# Mutating a minibinder against a Salmonella protein

The target is a cytoplasmic protein from Salmonella enterica.

Target sequence: MIIPIYTYKSETKMRYVCLKKMRDYTMIIGNEDHMTTAARILSQETIRQLQNDKALMTQGRKILARWAINQPNDLKVLEKQGYLMLYSTLINQQETEMDALTENPGQSMSEQEMLELRGVNTSLLISD

Starting binder sequence: DDRLVRLLRRLIRLLFGGRRGSLRDLIRRIEEELRRVVDAREREKFEEQLERIVEQFAERLRRRRRRRRRRRR

Backbone model:
């Protein structure tokens, strides 16, 4: 047991330096940026218009990233229907999810669990 | 038409995202701009988009009524 403890102290110092570098690198790249995730699917022009929109909130950015990850082809189809259709669908979903999430803030649940409990469909549905 | 697109964006914000101010005025302006669109195909495109936006709003209202019924005590 002595060898693990001694090695651990030395490895901990090395691991801390490596983790700090990785954390700094991650912060520079912006790994929490939902719009960067959405940009993998949506055109640069669409992203620019959404980033400049004052009605799009954090929840809307989360929704967009969720659709880009889980339903990239459906998101592309929605974008092809026109920016206004994408925007209307996104804002409607944002307000629906925010309404559901604020009605029971004291619950010890994840956002996804809360939305499912409230009957909110988090999937992108394309009517046409 | 940039003006019509801006009006429709404002309508979306009014219906879904915020306090309702002059909904009647906004709809009137949208109708005026639609009449100014000379190309019938372009006008039909905007009319279809408007109908879909209104249906999204109607469905939102229906969903809110269903949720309120489930929790009514």
């Amino acid at each position: 047991m002595i060898i693990p403890i001694y090695t651990y102290k030395s490895e901990t110092k090395m691991r801390y330096v490596c983790l700090k570098k990785m954390r700094d690198y991650t912060m520079i790249i912006g790994n929490e940026d939902h719009m960067t995730t959405a940009a993998r699917i949506l055109s640069q022009e669409t992203i620019r218009q959404l980033q400049n929109d004052k009605a799009l909130m954090t929840q809307g950015r989360k929704i967009l990233a969720r659709w880009a990850i889980n339903q990239p082809n459906d998101l592309k189809v929605l974008e092809k229907q026109g920016y206004l259709m994408l925007y209307s669908t996104l804002i409607n979903q944002q307000e629906t999810e925010m309404d559901a999430l604020t009605e029971n803030p004291g619950q010890s649940m994840s956002e996804q669990e809360m939305l499912e409990l409230r009957g909110v469909n988090t999937s992108l549905l394309i009517s046409d | 038409d940039d003006r019509l697109v801006r009006l429709l964006r404002r309508l979306i914000r009014l219906l879904f995202g915020g306090r309702r101010g002059s909904l009647r005025d906004l709809i009137r302006r949208i109708e005026e701009e639609l009449r100014r669109v000379v190309d019938a195909r372009e006008r039909e495109k905007f009319e279809e988009q408007l109908e879909r936006i209104v249906e999204q709003f109607a469905e939102r209202l229906r969903r809110r009524r269903r949720r309120r019924r489930r929790r009514r005590r």

All structures and effects on binding described here are computed predictions, not laboratory measurements.

## Step 1: Gly17Gln

Gly17Gln, in the binder's first helix, is predicted to be highly beneficial. The starting design has no reliable placement on the target. Gln17 now hydrogen-bonds to target Glu95 and the Ala55 backbone, and packs against Ile91 and Glu95. It probably supplies an anchor that glycine, lacking a side chain, cannot, and may also steady the helix. The mutation is kept.

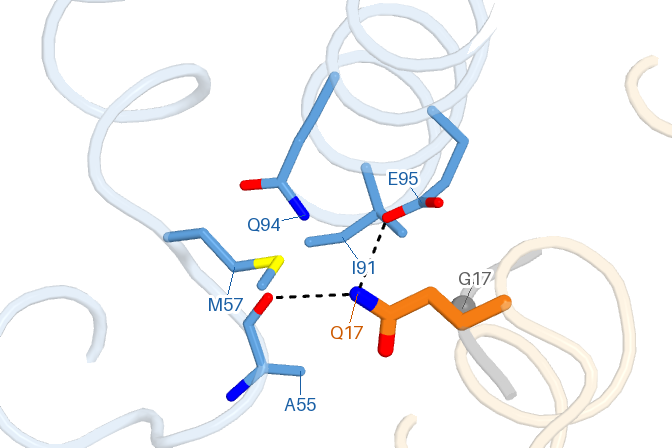
Gly17Gln, with the old residue gray, the new one orange, and target Ala55, Met57, Ile91, Gln94 and Glu95 blue. These views use one predicted model apiece and draw its polar contacts as dashes; the description keeps to bonds found in a majority of the models.

## Step 2: Arg19Tyr and Arg60Leu

With Arg19Tyr in a loop and Arg60Leu in the third helix, the modelled interaction gets much weaker than in the best design so far. Arg60 hydrogen-bonds to target Asn92 and Thr96 and forms a salt bridge with Asp99; leucine retains only the packing against Glu95. Binder position 19 trades marginal contacts with target Lys54 and Ala55 for one with Ile91, and the binder shifts. The lost polar contacts may contribute, but neither mutation is isolated. Both are dropped.

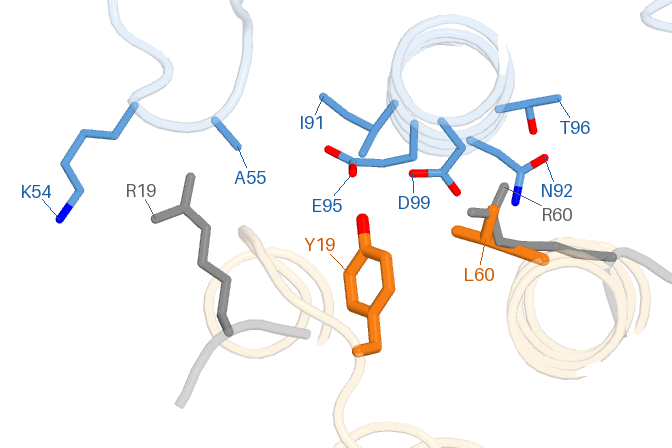
Arg60Leu and Arg19Tyr, with target Lys54, Ala55, Ile91, Asn92, Glu95, Thr96 and Asp99.

## Step 3: Arg67Thr

Arg67Thr, late in the third helix, is predicted to be neutral. Arg67 only grazes target Arg118, Gly119 and Val120, so there seems little to lose. Threonine makes no lasting contact, while binder Arg63 gains a hydrogen bond to the backbone of target Gly119. Arg67 stays.

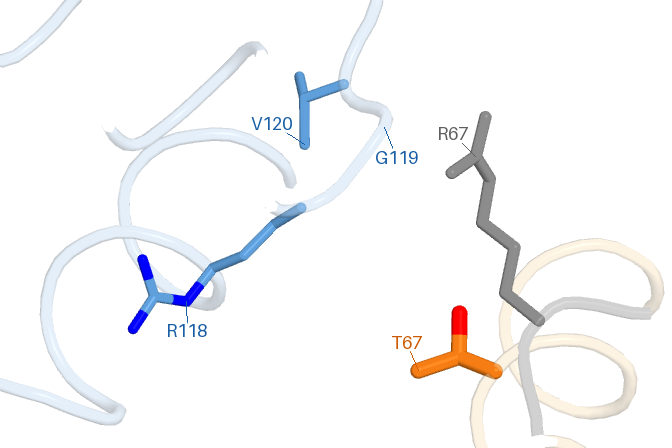
Arg67Thr beside target Arg118, Gly119 and Val120.

## Step 4: Leu8Ala and Arg60Leu

Pairing Leu8Ala in the first helix with Arg60Leu comes out behind in the prediction. Ala8 still packs against target Leu84, but Leu60 again forfeits the polar bonds to target Asn92, Thr96 and Asp99. Elsewhere, binder Phe16 replaces Gln17 against target Ile91. Leucine plausibly suits that polar patch poorly, though the smaller side chain at position 8 may also matter. Neither is kept.

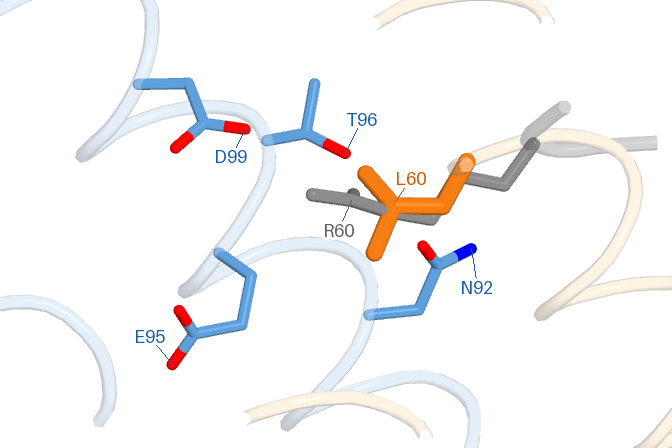
Arg60Leu with target Asn92, Glu95, Thr96 and Asp99.

## Step 5: Phe16Arg and Gln56Arg

Phe16Arg in the first helix and Gln56Arg in the third are together predicted to be strongly deleterious. Phe16 rests against target Asn92, and Gln56 hydrogen-bonds to target Ser88 and Thr89. The arginines instead pair with target Glu95 and Asp99, respectively, in a shifted arrangement where binder Arg13 loses target Asp53, Ala55 and Tyr87. The new salt bridges apparently cannot repay these losses, and the pair is discarded.

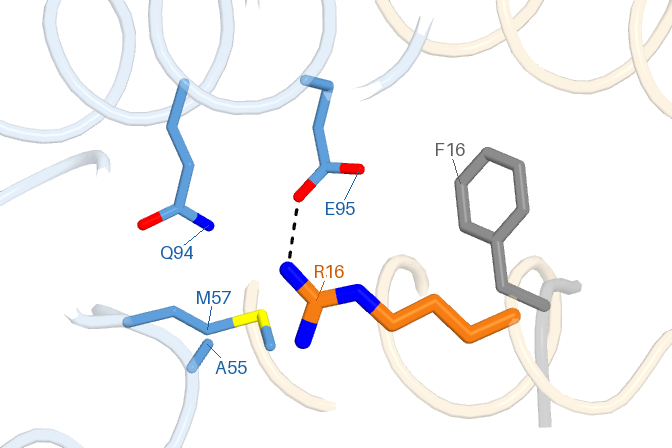
Phe16Arg with target Ala55, Met57, Gln94 and Glu95, the old binder superimposed on the new pose.

## Step 6: Gln56Tyr and Arg60Trp

Gln56Tyr with Arg60Trp falls far behind in the prediction and is rejected. The original residues, a helical turn apart, hydrogen-bond to target Ser88, Thr89, Asn92 and Thr96. Two bulky rings may fit this polar stretch badly, but the variant cannot be placed with confidence, so its contacts are unknown.

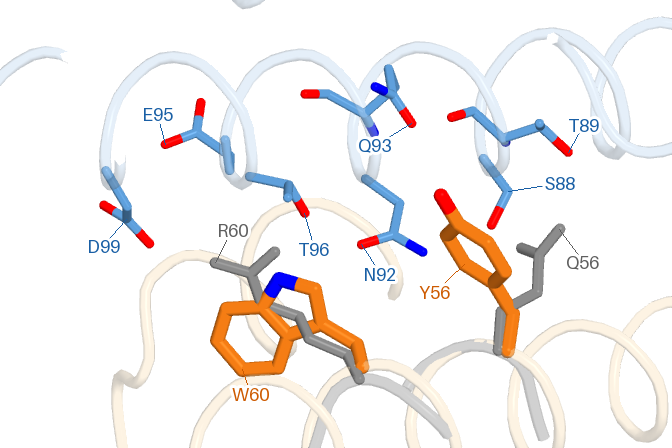
Arg60Trp and Gln56Tyr overlaid on the earlier pose, near target Ser88, Thr89, Asn92, Thr96 and Asp99.

## Step 7: Arg9Ile and Arg19Pro

Arg9Ile and Arg19Pro make the modelled interaction much weaker. Arg9, in the first helix, lies against target Tyr87, whereas neither new residue holds a steady contact. The binder moves, its Leu8 leaving target Leu84 and its Ile12 leaving target Tyr87 and Ser88. Lost packing or an altered loop shape could be responsible. Both arginines stay.

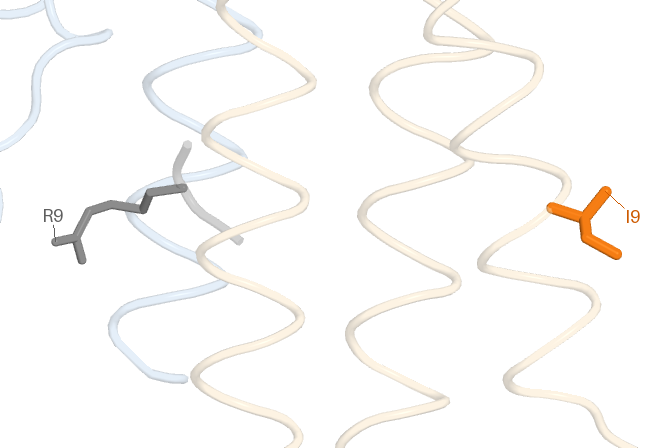
Arg9Ile, with the old binder superimposed on the new pose and no target residue near enough to draw.

## Step 8: Val5Arg and Gln17Met

Val5Arg and Gln17Met, both in the first helix, come out ahead in the prediction. Position 5 only brushes target Leu84 before and after. Met17 gives up glutamine's hydrogen bonds but packs against target Ala55, Ile91 and Glu95. A flexible nonpolar chain may suit this partly hydrophobic site, although Arg5 could share the credit. Both mutations join the best design so far.

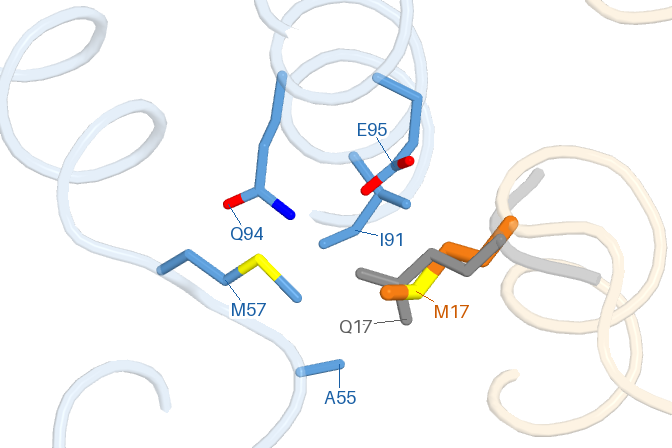
Gln17Met among target Ala55, Met57, Ile91, Gln94 and Glu95.

## Step 9: Phe16Trp and Gln49Met

Phe16Trp with Gln49Met is far inferior by the score and is set aside. Beforehand, Phe16 packs against target Asn92, and third-helix Gln49 against target Leu84 and Met85. Afterward, no trustworthy arrangement emerges. Tryptophan may be too large for the site, but there are no contacts to confirm this.

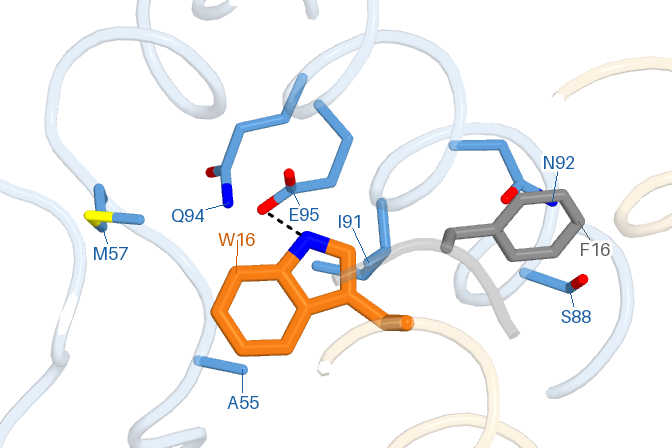
Phe16Trp with target residues including Ser88, Ile91, Asn92 and Glu95.

## Step 10: Arg5Asp and Ile53Val

The combination of Arg5Asp and third-helix Ile53Val is predicted to be highly deleterious. Both positions keep their faint contacts, 5 with target Leu84 and 53 with target Met85 and Ser88, while binder Gln49 loses its packing on target Leu84. These small changes do not explain so large a drop. Neither mutation is retained.

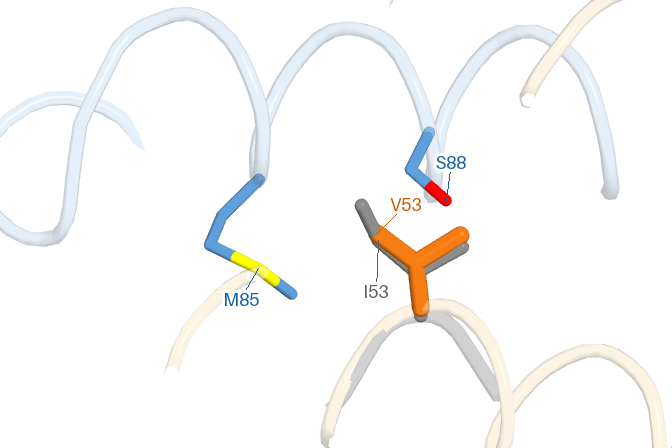
Ile53Val next to target Met85 and Ser88.

## Step 11: Gln56Glu

With Gln56Glu alone, the modelled interaction gets weaker. Glutamate preserves the hydrogen bonds to target Ser88 and Thr89, and farther along, binder Arg71 approaches the similarly charged target Arg118. Since the shape hardly changes, one possible cost is partly burying a charge against neutral partners. Gln56 stays.

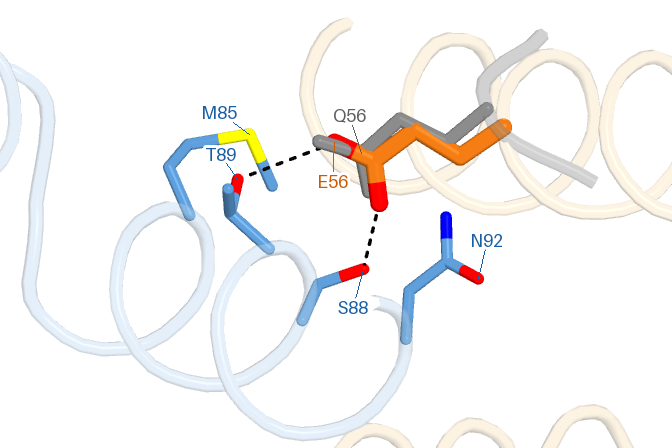
Gln56Glu with target Met85, Ser88, Thr89 and Asn92.

## Step 12: Arg5His and Phe46Leu

Arg5His with third-helix Phe46Leu comes out about level in the prediction. His5 packs more fully against target Leu84, while binder position 46 loses its light touch there and Gln49 loses its packing. Gains and losses around this one leucine may cancel. The best design so far is unchanged.

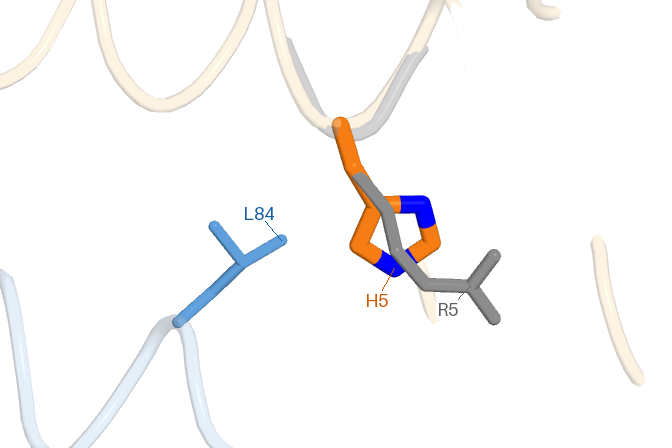
Arg5His beside target Leu84, the old binder superimposed on the new pose.

## Step 13: Phe16Tyr

Phe16Tyr is predicted to be deleterious. Tyrosine adds a hydrogen bond to target Asn92 and extends its packing to Ile91 and Glu95. However, binder Arg13, Met17 and Gln49 lose their packing against target Ala55, Ile91 and Leu84, respectively. Accommodating the hydroxyl seems to cost other residues more than the new contacts return, so Phe16 remains.

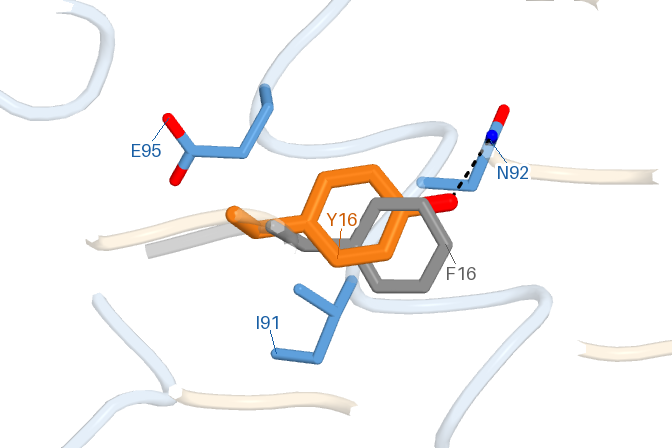
Phe16Tyr with target Ile91, Asn92 and Glu95, the old binder superimposed on the new pose.

## Step 14: Arg19Met and Arg73Gly

Arg19Met and C-terminal Arg73Gly are far inferior by the score and are dropped. Arg19 only skims target Ala55, and neither Met19 nor either residue at 73 holds a contact. Yet the binder shifts: its Arg20 pairs with target Glu95 and Asp99, and its first helix loses packing on target Leu84 and Tyr87. Direct contacts at the mutated positions do not explain this.

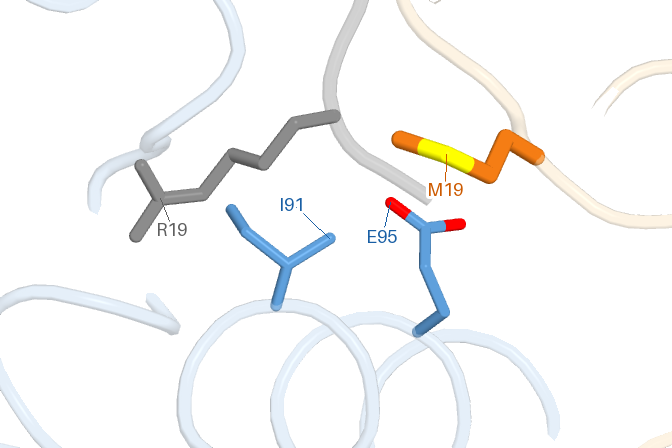
Arg19Met with target Ile91 and Glu95, the old binder superimposed on the new pose.

## Step 15: Ile53Asn and Arg73Lys

Under Ile53Asn and Arg73Lys, the modelled interaction gets much weaker, and the binder's placement becomes uncertain. Ile53 lightly touches target Met85 and Ser88, while Arg73 has no steady partner. Isoleucine might support the binder's own helical packing in a way asparagine cannot, but this is conjecture. The pair is rejected.

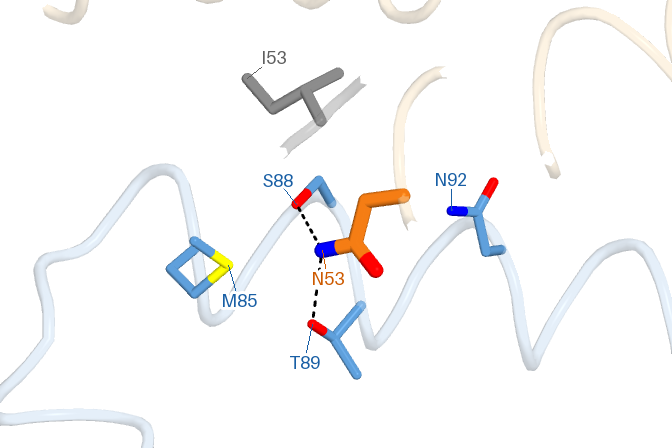
Ile53Asn near target Met85, Ser88, Thr89 and Asn92.

## Step 16: Arg9Tyr and Arg60Glu

Arg9Tyr with Arg60Glu comes out far behind in the prediction. No reliable complex replaces the one in which Arg9 meets target Tyr87 and Arg60 bonds to target Asn92, Thr96 and Asp99. Glutamate would probably repel that aspartate, though the tyrosine may also contribute. Neither is carried forward.

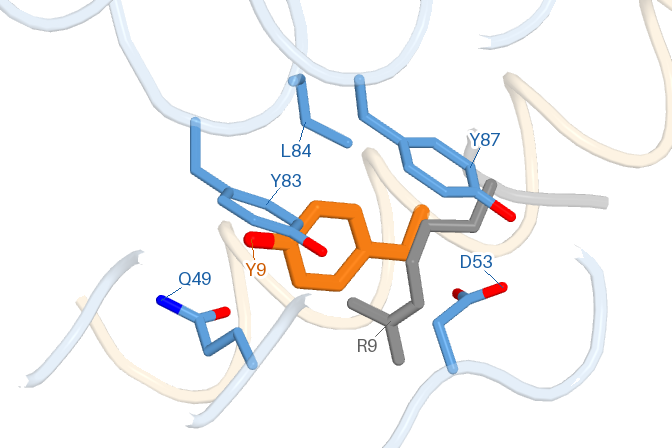
Arg9Tyr overlaid on the earlier pose, near target Asp53, Tyr83, Leu84 and Tyr87.

## Step 17: Gln49Asp and Arg60His

With Gln49Asp and Arg60His, the modelled interaction gets much stronger. His60 keeps the hydrogen bonds to target Asn92 and Thr96 without the salt bridge to Asp99, which suggests that this position need not supply the bridge. Asp49 packs against target Met85 but no longer Leu84, and binder Lys45 gains a hydrogen bond to the backbone of target Gln81. Aspartate might orient that lysine from a turn away, but the gain cannot be assigned to either mutation. Both enter the best design so far.

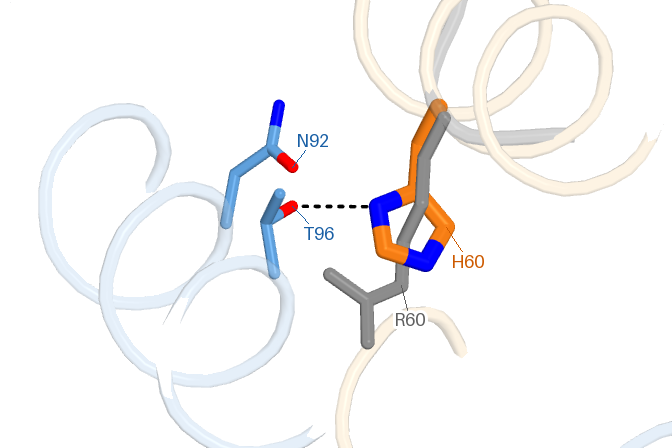
Arg60His with target Asn92 and Thr96, the old binder superimposed on the new pose.

## Step 18: Arg5Lys and Arg64Tyr

Arg5Lys and third-helix Arg64Tyr are predicted to be strongly deleterious, leaving no dependable placement. The arginines make only glancing contacts, with target Leu84 and Asp99 respectively. Removing a positive charge near that aspartate may matter, but the contacts hardly account for the size of the loss. Both mutations are discarded.

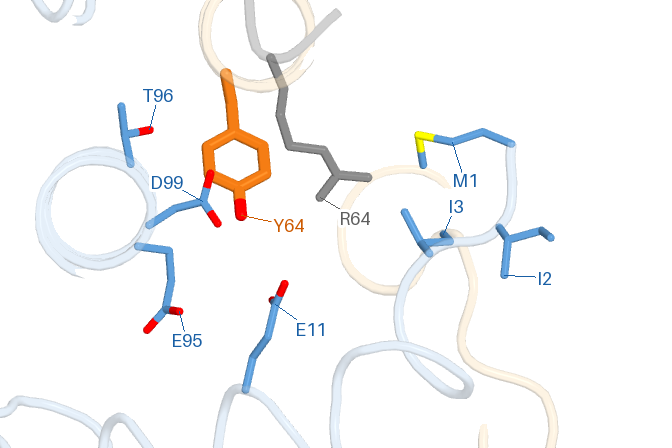
Arg64Tyr overlaid on the earlier pose, with target residues including Glu95, Thr96 and Asp99.

## Step 19: Arg52Tyr

Arg52Tyr, in the third helix, is inferior by the score. Tyrosine keeps the packing on target Met85, adds Ser88, and exchanges a hydrogen bond to Gln81 for one to Thr89. Binder Asp49 moves from target Met85 to Leu84. Arginine's link to target Gln81 may be worth more than these replacements, and Arg52 stays.

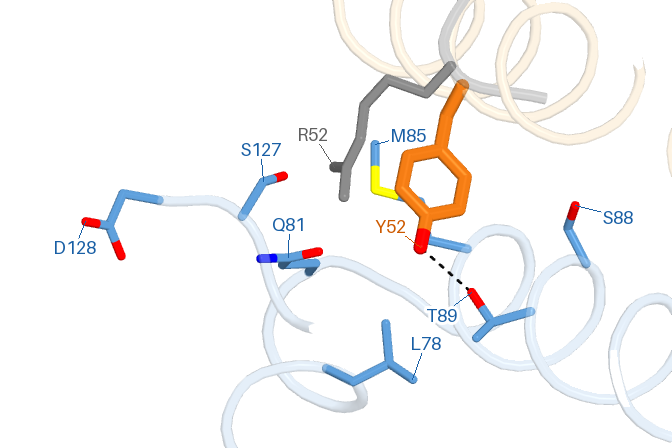
Arg52Tyr with target residues including Gln81, Met85, Ser88 and Thr89.

## The resulting design: Val5Arg, Gly17Met, Gln49Asp and Arg60His

The best design overall comes from step 17. It is far ahead of the start in the prediction, with a confidently modelled interface.

Final sequence: DDRLRRLLRRLIRLLFMGRRGSLRDLIRRIEEELRRVVDAREREKFEEDLERIVEQFAEHLRRRRRRRRRRRR

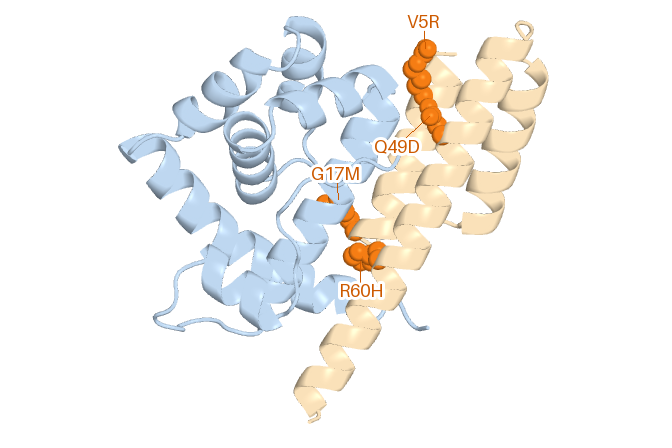
The final complex, with the target pale blue, the binder pale orange and side chains that differ from the start as orange spheres.

## What the predictions favor for this target

The predictions favor two binder helices lying along the target's helical surface from Gln81 to Glu103. The first supplies mostly packing: Leu8 meets target Leu84, Arg9 and Ile12 meet target Tyr87, and Ile12, Phe16 and Met17 surround target Ile91. Binder Arg13 adds a salt bridge to target Asp53. Position 17 does well with a long, uncharged side chain, and position 16 prefers phenylalanine even to tyrosine.

The third helix is more polar. Its Lys45 and Arg52 hydrogen-bond to target Gln81, while its Phe46 and Asp49 cover target Leu84 and Met85. Neutral Gln56 suits target Ser88 and Thr89, and position 60 appears to need a side chain that bonds to target Asn92 and Thr96, as histidine and arginine do. Binder Arg67 and Arg71 pair with target Asp99 and Glu103, although Arg67 is replaceable in an earlier design.

Single mutations argue against glycine at 17, tyrosine at 16 or 52, and glutamate at 56. Paired mutations warn, less directly, against leucine, tryptophan or glutamate at 60 and against replacing binder Arg9, Arg19 or Ile53. Extra contacts at one position are no assurance of a predicted gain when established ones are lost.